Side-chain replacements in a nanobody against a Dabb family protein

The target is a bacterial Dabb family protein, with this sequence: MFVHIFAFKWNDGATAAHIAAAKAAVVAFKDTCPGLVDVFIGENVSANSPGYTTSAAMLFTDRAAYDAYVVHPDHQALLGWLVPLIDPLEIDFEA

The binder is a nanobody (VHH) of 121 residues, which starts as: QVQLVETGGGLVQPGGSLRLSCAASGFTDDIDLIGWARQVPGKGLEWVSYIILDGSAFYQDSVKGRFTISRDNAKSTVYLQMNSLKPEDTAVYYCATVSVDDGTGRGYHSWGQGTQVTVSS

The two are predicted to dock like this:
């Protein structure tokens, strides 16, 4: 199992619609990315990570499934509009 | 339940154009995005374009500048105008919706039956 965790700080250009769309797009990867077992994305309620208001966990069968996701057209399309709006934090590990 | 019906697929020569339509009916509350995914022969399923709640449109890189998504809210219909079609665009195109339950973080999906687009000489 390869676990990909991320969280976002949202820049001033981001709207509530962008936040909702990012969550929906990340969930949509379950439909199109082989080896993506499960996805969770939601509001970060921790007091210990100020500014990282959106957080997610993506569970892949193995590293190869994660590597395929990285280059998947859906991921690239999301990054095309998302990257200018966020300051990301990523945590990745094998489980 | 949201029901989605696609029309407008067909056979077209390279460089040609098609317009796909997706009529949505039933319970449409809480849809976070609606758009088009395609199943490319020999490859997996991929999102092509979608519209979010504020009407902003997003496109995968391979279709930017050639495809335009639009929505007619009065008709509950989403369109995909496909110009400058290439053989690589050959696929079954699906209208699809995604919503996210804020309480659980889980997604909910609805899919149409698909419409075939074939780009060939």
């Amino acid at each position: 199992m390869f676990v990909h965790i991320f969280a976002f700080k949202w820049n001033d250009g981001a709207t509530a619609a962008h936040i909702a769309a990012a969550k929906a797009a990340v969930v949509a990867f379950k439909d199109t990315c082989p080896g993506l077992v499960d996805v969770f994305i939601g509001e970060n309620v921790s007091a210990n990570s100020p500014g990282y208001t959106t957080s997610a966990a993506m569970l892949f069968t193995d590293r190869a499934a994660y590597d395929a996701y990285v280059v998947h057209p859906d991921h690239q399309a999301l990054l095309g509009w998302l990257v200018p709006l966020i300051d990301p934090l990523e945590i990745d590990f094998e489980a | 339940q949201v029901q989605l019906v696609e029309t407008g697929g067909g056979l077209v020569q390279p460089g040609g154009s098609l317009r796909l339509s997706c009529a949505a009916s039933g319970f449409t509350d809480d849809i976070d995005l609606i758009g088009w995914a395609r199943q490319v022969p020999g490859k997996g399923l991929e999102w092509v374009s979608y519209i979010i709640l504020d009407g902003s449109a997003f496109y995968q890189d391979s279709v930017k500048g050639r495809f335009t998504i639009s929505r007619d809210n009065a008709k509950s219909t989403v369109y995909l105008q496909m110009n400058s079609l290439k053989p690589e665009d050959t696929a079954v195109y699906y209208c699809a919706t995604v919503s996210v339950d804020d309480g659980t973080g889980r997604g909910y999906h609805s899919w149409g039956q698909g419409t075939q687009v074939t780009v060939s000489s």

The site is a largely helical face of the target. One helix runs through Ala17, Ala21, Lys23, Ala24, Val27, Ala28 and Asp31, and another supplies Pro73, Asp74 and Trp81. The nanobody meets them with its three CDR loops and part of its framework. Residues are numbered sequentially along each chain, not by an antibody scheme.

Nothing here is measured in a lab: every structure and every outcome is a computed prediction. Each candidate makes one replacement in the template, meaning the best binder so far, and is compared with it.

1. Problem: If Phe58Trp goes into CDR2, is the complex predicted to be more or less stable? Solution: Less stable. The binder's Phe58 rests against the target's Trp81, whereas the tryptophan candidate cannot be placed on the target with confidence. The larger double ring may be too much for a spot that suits a single one. The starting design remains the template.

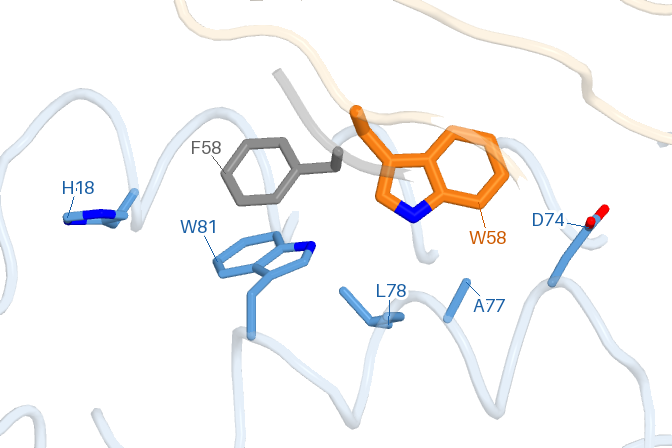
Phe58Trp near the target's His18, Asp74, Ala77, Leu78 and Trp81, with the old side chain in gray, the new one in orange and target residues in blue. Here and below, any dashes link polar atoms that lie close in one sampled model; the discussion ignores those that don't recur across predictions.

2. Problem: Does Asp29Ser, in CDR1, hurt predicted binding? Solution: No, it is essentially unchanged. The binder's Asp29 has no consistent contact with the target, so losing its charge plausibly costs little, although the candidate's pose is uncertain. With nothing gained, the template keeps aspartate.

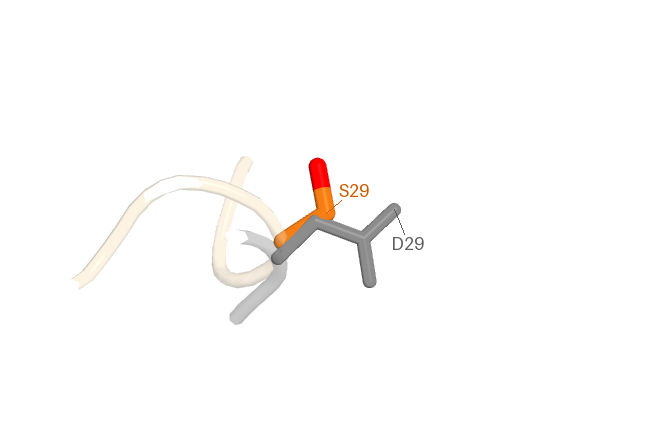
Asp29Ser, with no target residue close enough to be drawn.

3. Problem: How does Tyr50His, in CDR2, change binding to the target? Solution: It erodes predicted binding and is set aside. The binder's Tyr50 only grazes the target's Ala25 and Trp81, and the histidine candidate has no reliable pose. A shorter, more polar ring may fill this space less well, though such light contacts leave the reason open.

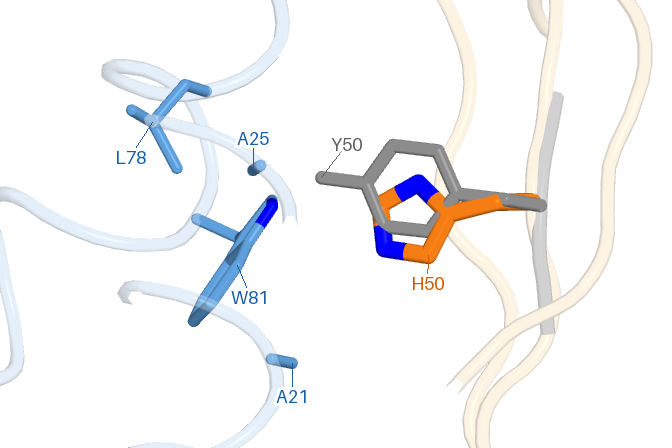
Tyr50His laid onto the template's pose, near the target's Ala21, Ala25, Leu78 and Trp81.

4. Problem: Would Val100Pro, in CDR3, count as an affinity-maturing change? Solution: No, predicted affinity falls. The binder's Val100 lies against the target's Lys23 and Val27, a sensible place for a compact hydrophobic group. With proline, the model settles on no clear arrangement. Proline restricts the backbone and removes its amide hydrogen, which may distort the loop. Valine stays.

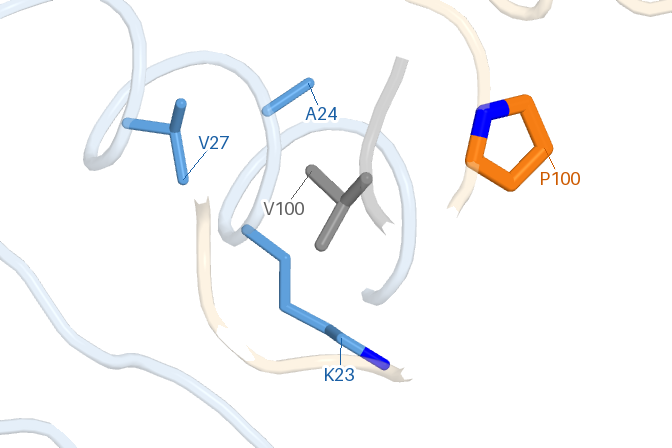
Val100Pro laid onto the template's pose, near the target's Lys23, Ala24 and Val27.

5. Problem: Does the His109Ser candidate, changed in CDR3, hold onto the target as well as before? Solution: Yes, and it is predicted to hold far better. The binder's His109 presses against the target's Val27 and Asp31 and hydrogen bonds to Asp31. Serine keeps that bond while shedding the packing, and the binder's Gln60 now meets the target's Pro73. A small hydroxyl side chain probably satisfies the aspartate while letting the nanobody seat more comfortably. This candidate becomes the template.

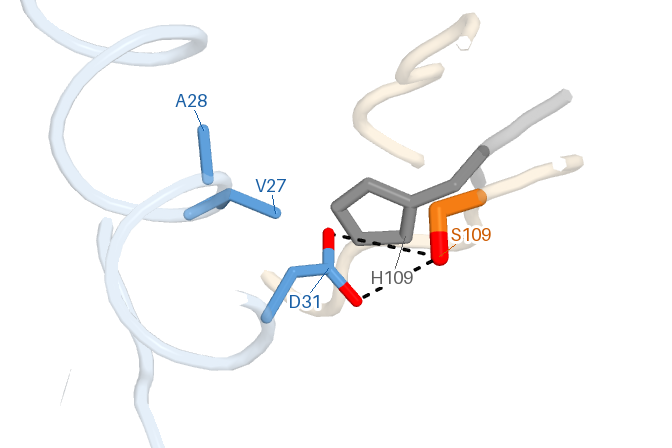
His109Ser beside the target's Val27, Ala28 and Asp31.

6. Problem: Does the Asp54Thr candidate, changed in CDR2, bind more tightly than the template? Solution: No, predicted binding is far weaker. The binder's Asp54 touches the target's Ala17, and the threonine candidate's position is unresolved. That one contact hardly explains so large a loss. Aspartate often stabilizes tight turns, so it may be shaping the loop, and it stays.

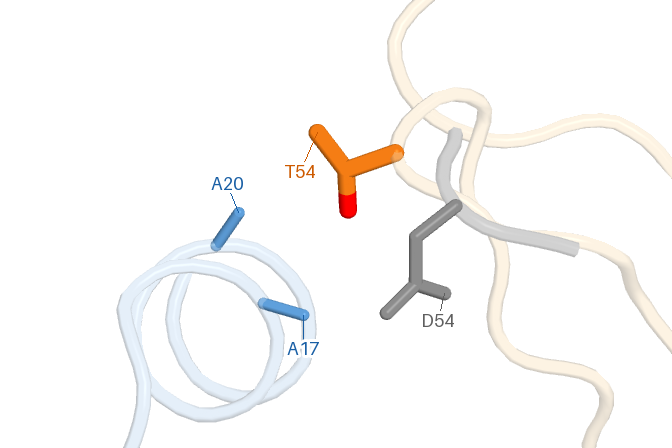
Asp54Thr beside the target's Ala17 and Ala20.

7. Problem: With Arg106Trp in CDR3, is the modelled complex more or less stable? Solution: Much less stable. The binder's Arg106 forms a salt bridge with the target's Asp38 and leans on Phe40, despite sitting near the like charge of Lys30. Tryptophan makes no lasting target contact. The lost charge pair and packing apparently outweigh both the relief from repulsion and a new contact between the binder's Leu53 and the target's Ala17. Arginine is retained.

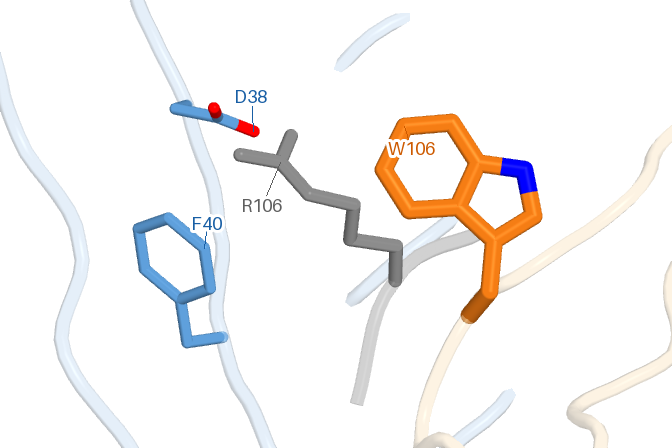
Arg106Trp near the target's Asp38 and Phe40.

8. Problem: Does Ile52Phe, in CDR2, hurt predicted binding? Solution: Yes, badly. The binder's Ile52 covers the target's Ala17 and Ala21, while phenylalanine shifts along the helix to Ala21 and Ala24. Alanines present a shallow surface, and a branched aliphatic side chain seems to match this stretch better than a long, rigid aromatic one. The template is unchanged.

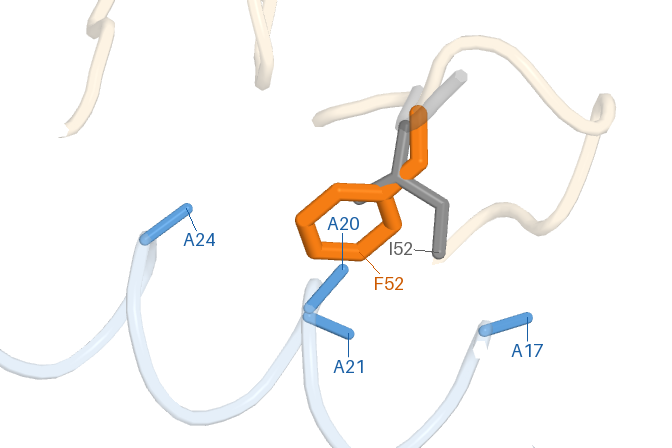
Ile52Phe beside the target's Ala17, Ala20, Ala21 and Ala24.

9. Problem: What does Phe58Ile, in CDR2, do to binding? Solution: It sharply erodes predicted binding. In this template, the binder's Phe58 contacts the target's Ala21 as well as Trp81. Isoleucine merely brushes Trp81, and a backbone hydrogen bond from the binder's Leu45 to the target's His72 also disappears. Since tryptophan loses here too, the position appears to need the size and flat shape of phenylalanine, which stays.

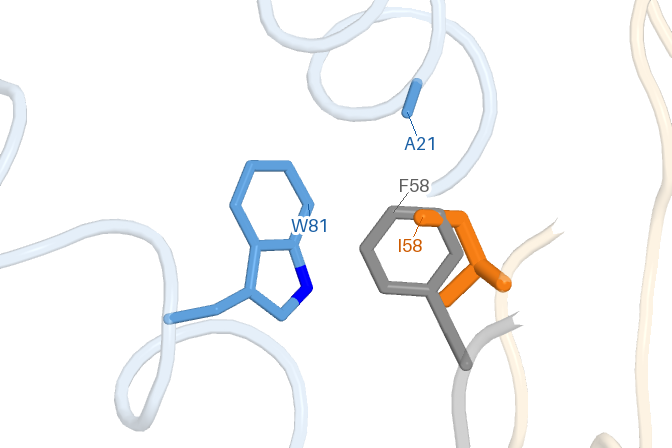
Phe58Ile near the target's Ala21 and Trp81.

10. Problem: Is Gly107Asp, in CDR3, expected to mature affinity? Solution: No, predicted affinity drops steeply. The binder's Gly107 makes only glancing contact with the target's Val27, and the aspartate candidate yields no trustworthy pose. The loop may need glycine's backbone freedom, and a carboxylate is a poor neighbor for valine. The replacement is discarded.

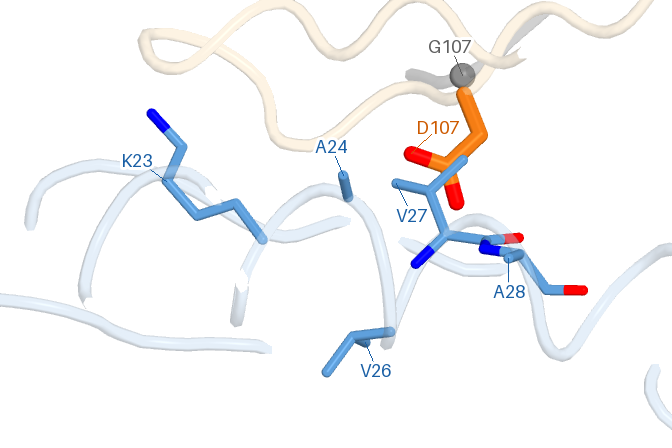
Gly107Asp laid onto the template's pose, near the target's Lys23, Ala24, Val26, Val27 and Ala28.

11. Problem: With Gly105Trp in CDR3, does the binder hold on as well as before? Solution: No, it is predicted to hold less well. The binder's Gly105 makes a backbone-to-backbone hydrogen bond with the target's Ile41. Tryptophan preserves it and adds packing along the target's Phe40, Ile41, Gly42 and Glu43, so the contacts do not account for the loss. Strain in the loop is one possibility. Glycine stays.

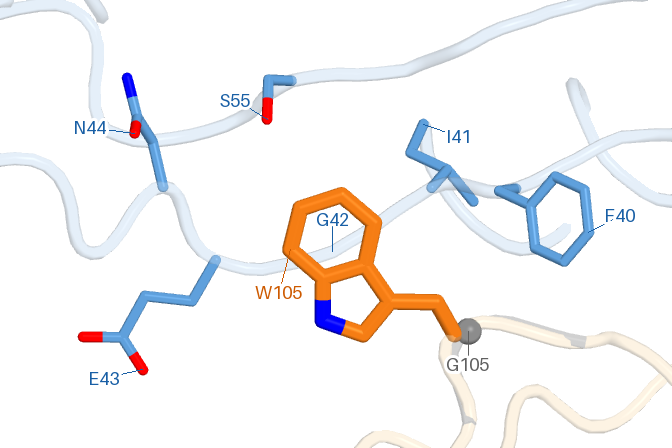
Gly105Trp near the target's Phe40, Ile41, Gly42, Glu43, Asn44 and Ser55.

12. Problem: Does Ser109Arg, in CDR3, give tighter binding than the template? Solution: No, computed binding is much weaker. Serine's hydrogen bond to the target's Asp31 becomes a salt bridge, and arginine also lies against Val27, Lys30 and Asp31. However, it brings positive charge close to Lys30, and the binder's Leu45 loses its backbone bond to the target's His72. Histidine and arginine both trail serine, suggesting that bulk here disturbs the wider fit. Serine is kept.

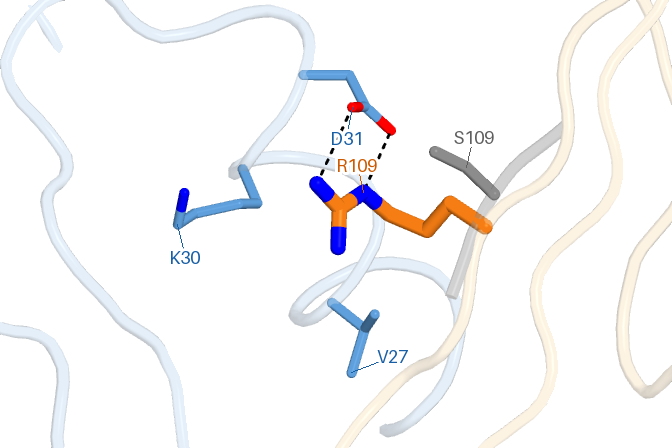
Ser109Arg beside the target's Val27, Lys30 and Asp31.

13. Problem: If Asp102Trp goes into CDR3, is the complex predicted to be more or less stable? Solution: Far less stable. The binder's Asp102 forms a salt bridge with the target's Lys23, and the tryptophan candidate has no well-defined placement. A bulky neutral ring cannot supply that charge pair, which probably helps hold the loop against the helix. Aspartate remains.

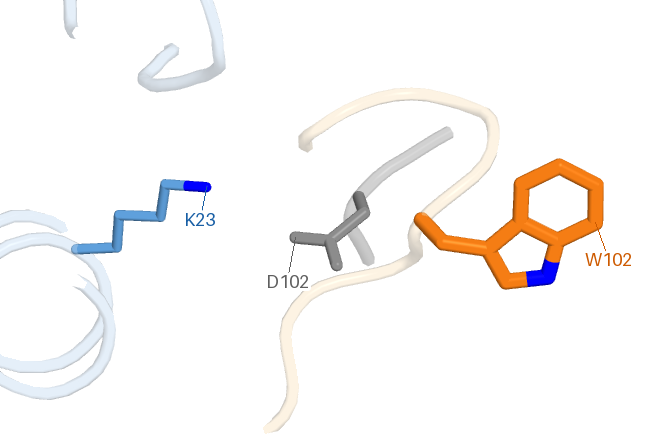
Asp102Trp beside the target's Lys23.

14. Problem: Does Tyr50Gln, in CDR2, hurt binding? Solution: Yes, the predicted loss is large. The binder's Tyr50 still sits only lightly against the target's Ala25 and Trp81, yet with glutamine the pose becomes unreliable. Together with the histidine result, this suggests that the full tyrosine side chain matters more than its contacts imply, perhaps by supporting neighboring binder residues. The template keeps it.

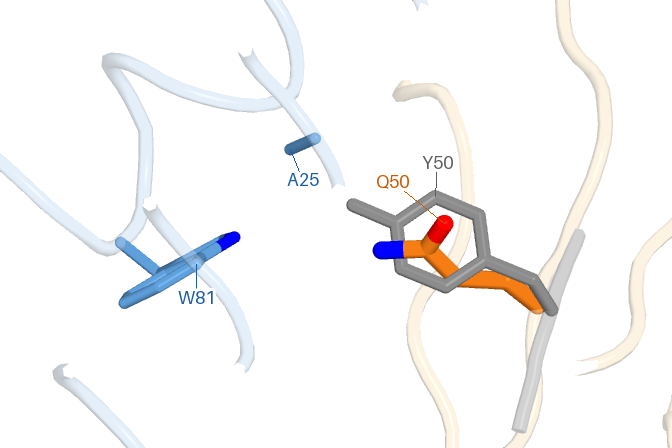
Tyr50Gln laid onto the template's pose, near the target's Ala25 and Trp81.

15. Problem: How does Val98Leu, in CDR3, change binding to the target? Solution: It greatly weakens predicted binding. The binder's Val98 nestles against the target's Val27 and Ala28, while the leucine candidate cannot be docked with any certainty. Both residues are hydrophobic, so shape is the likely issue: leucine reaches farther and branches differently. Valine stays.

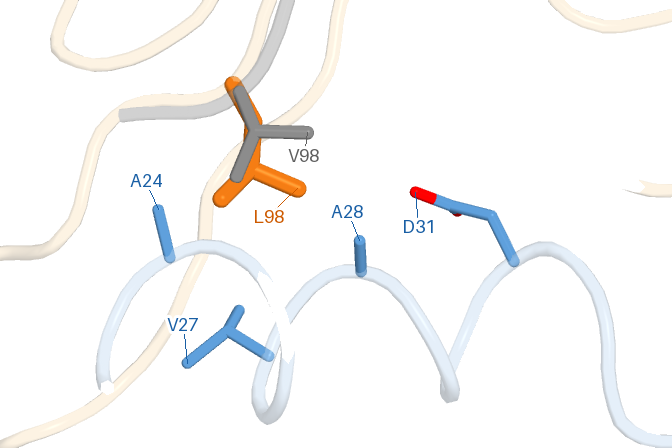
Val98Leu near the target's Ala24, Val27, Ala28 and Asp31.

16. Problem: Would Gly107Asn, in CDR3, count as an affinity-maturing change? Solution: No, predicted affinity declines. Asparagine makes real contact with the target's Val27, which glycine only skims, but a polar amide has little to gain from that surface. It costs less than aspartate does, consistent with a position that prefers no side chain and tolerates a negative charge even less. Glycine is retained.

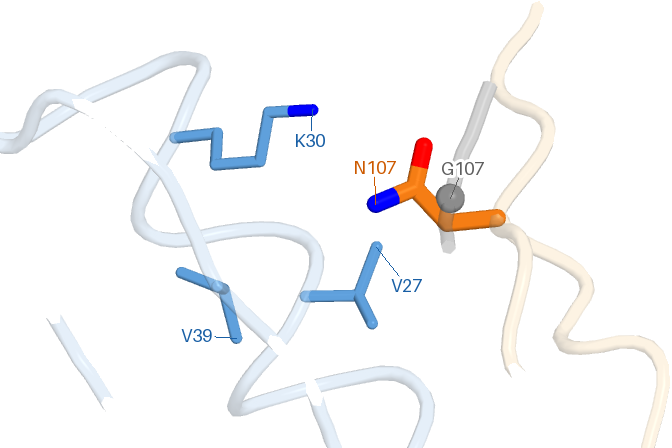
Gly107Asn near the target's Val27, Lys30 and Val39.

17. Problem: Does the Val100Trp candidate, changed in CDR3, hold onto the target as well as before? Solution: No, it is predicted to hold far less well. The binder's Val100 now spans the target's Lys23, Ala24 and Val27. Tryptophan keeps Lys23 and Val27 but trades Ala24 for Ile41, and the binder's Trp47 loses contact with the target's Ala28. The large ring may lever the nanobody off the helix. With proline also losing, valine looks the best fit of the three, and it stays.

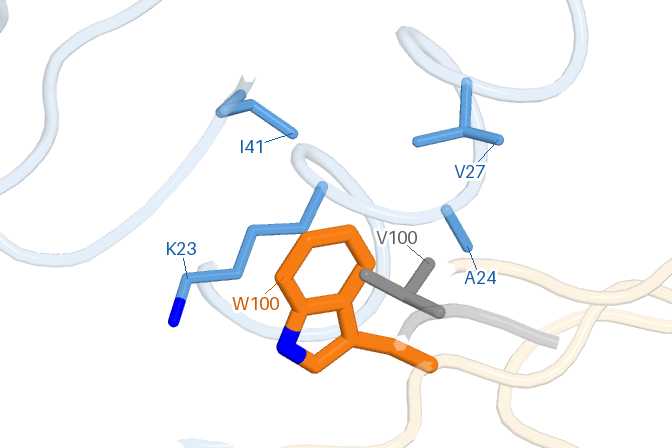
Val100Trp near the target's Lys23, Ala24, Val27 and Ile41.

18. Problem: Does the Ser56Glu candidate, changed in CDR2, bind more tightly than the template? Solution: Yes, it is predicted to bind more tightly. The binder's Ser56 has no regular partner on the target. Glutamate reaches the target's His18 and hydrogen bonds to it, and the binder's Leu53 gains contact with the target's Ala17. The longer side chain seems to add a polar link at the rim without crowding the center. This candidate becomes the template.

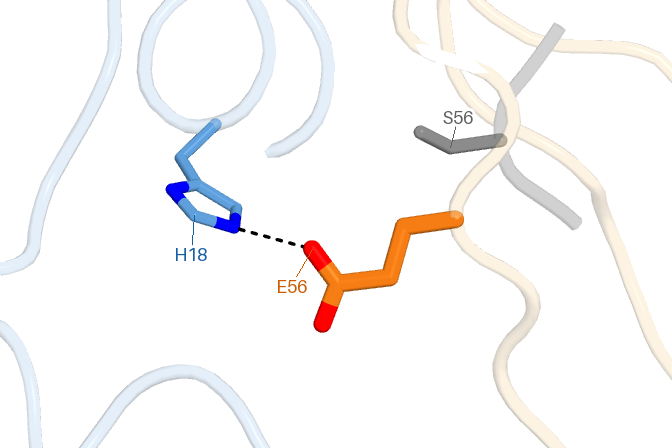
Ser56Glu beside the target's His18.

The best design overall carries His109Ser and Ser56Glu. It is predicted to bind far better than the starting nanobody, though its modelled interface is only moderately confident.

The final sequence is: QVQLVETGGGLVQPGGSLRLSCAASGFTDDIDLIGWARQVPGKGLEWVSYIILDGEAFYQDSVKGRFTISRDNAKSTVYLQMNSLKPEDTAVYYCATVSVDDGTGRGYSSWGQGTQVTVSS

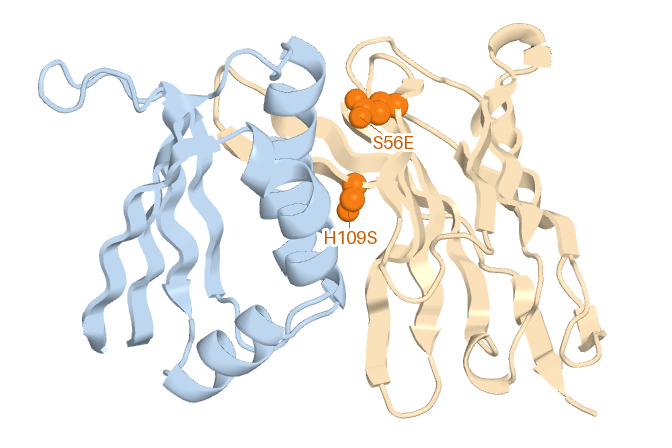
The final complex, with the target in pale blue, the binder in pale orange and the side chains that differ from the start as orange spheres.

So what does this target want? Along its alanine-rich helix, the predictions favor compact, branched hydrophobic side chains: the binder's Ile52, Val98 and Val100. Beside the target's Trp81, they favor Phe58 and Tyr50, the latter hydrogen bonding to Trp81 in the final model. The binder's Leu33 and framework residues Leu45, Glu46, Trp47, Gln60 and Trp111 also contribute contacts, but no candidate tests them.

Around that core, the predictions favor polar partners of suitable length: the binder's Ser109 for the target's Asp31, Asp102 for Lys23, and Glu56 for His18. They also favor keeping the binder's Asp54, Gly105, Arg106 and Gly107, although the last three are not among the final model's steady contacts.

The main things to avoid are extra bulk against the helix, side chains on those two CDR3 glycines, and swapping charge pairs for large rings. Every tryptophan replacement tried lowers predicted binding, and touching more of the target is no guarantee of a better design.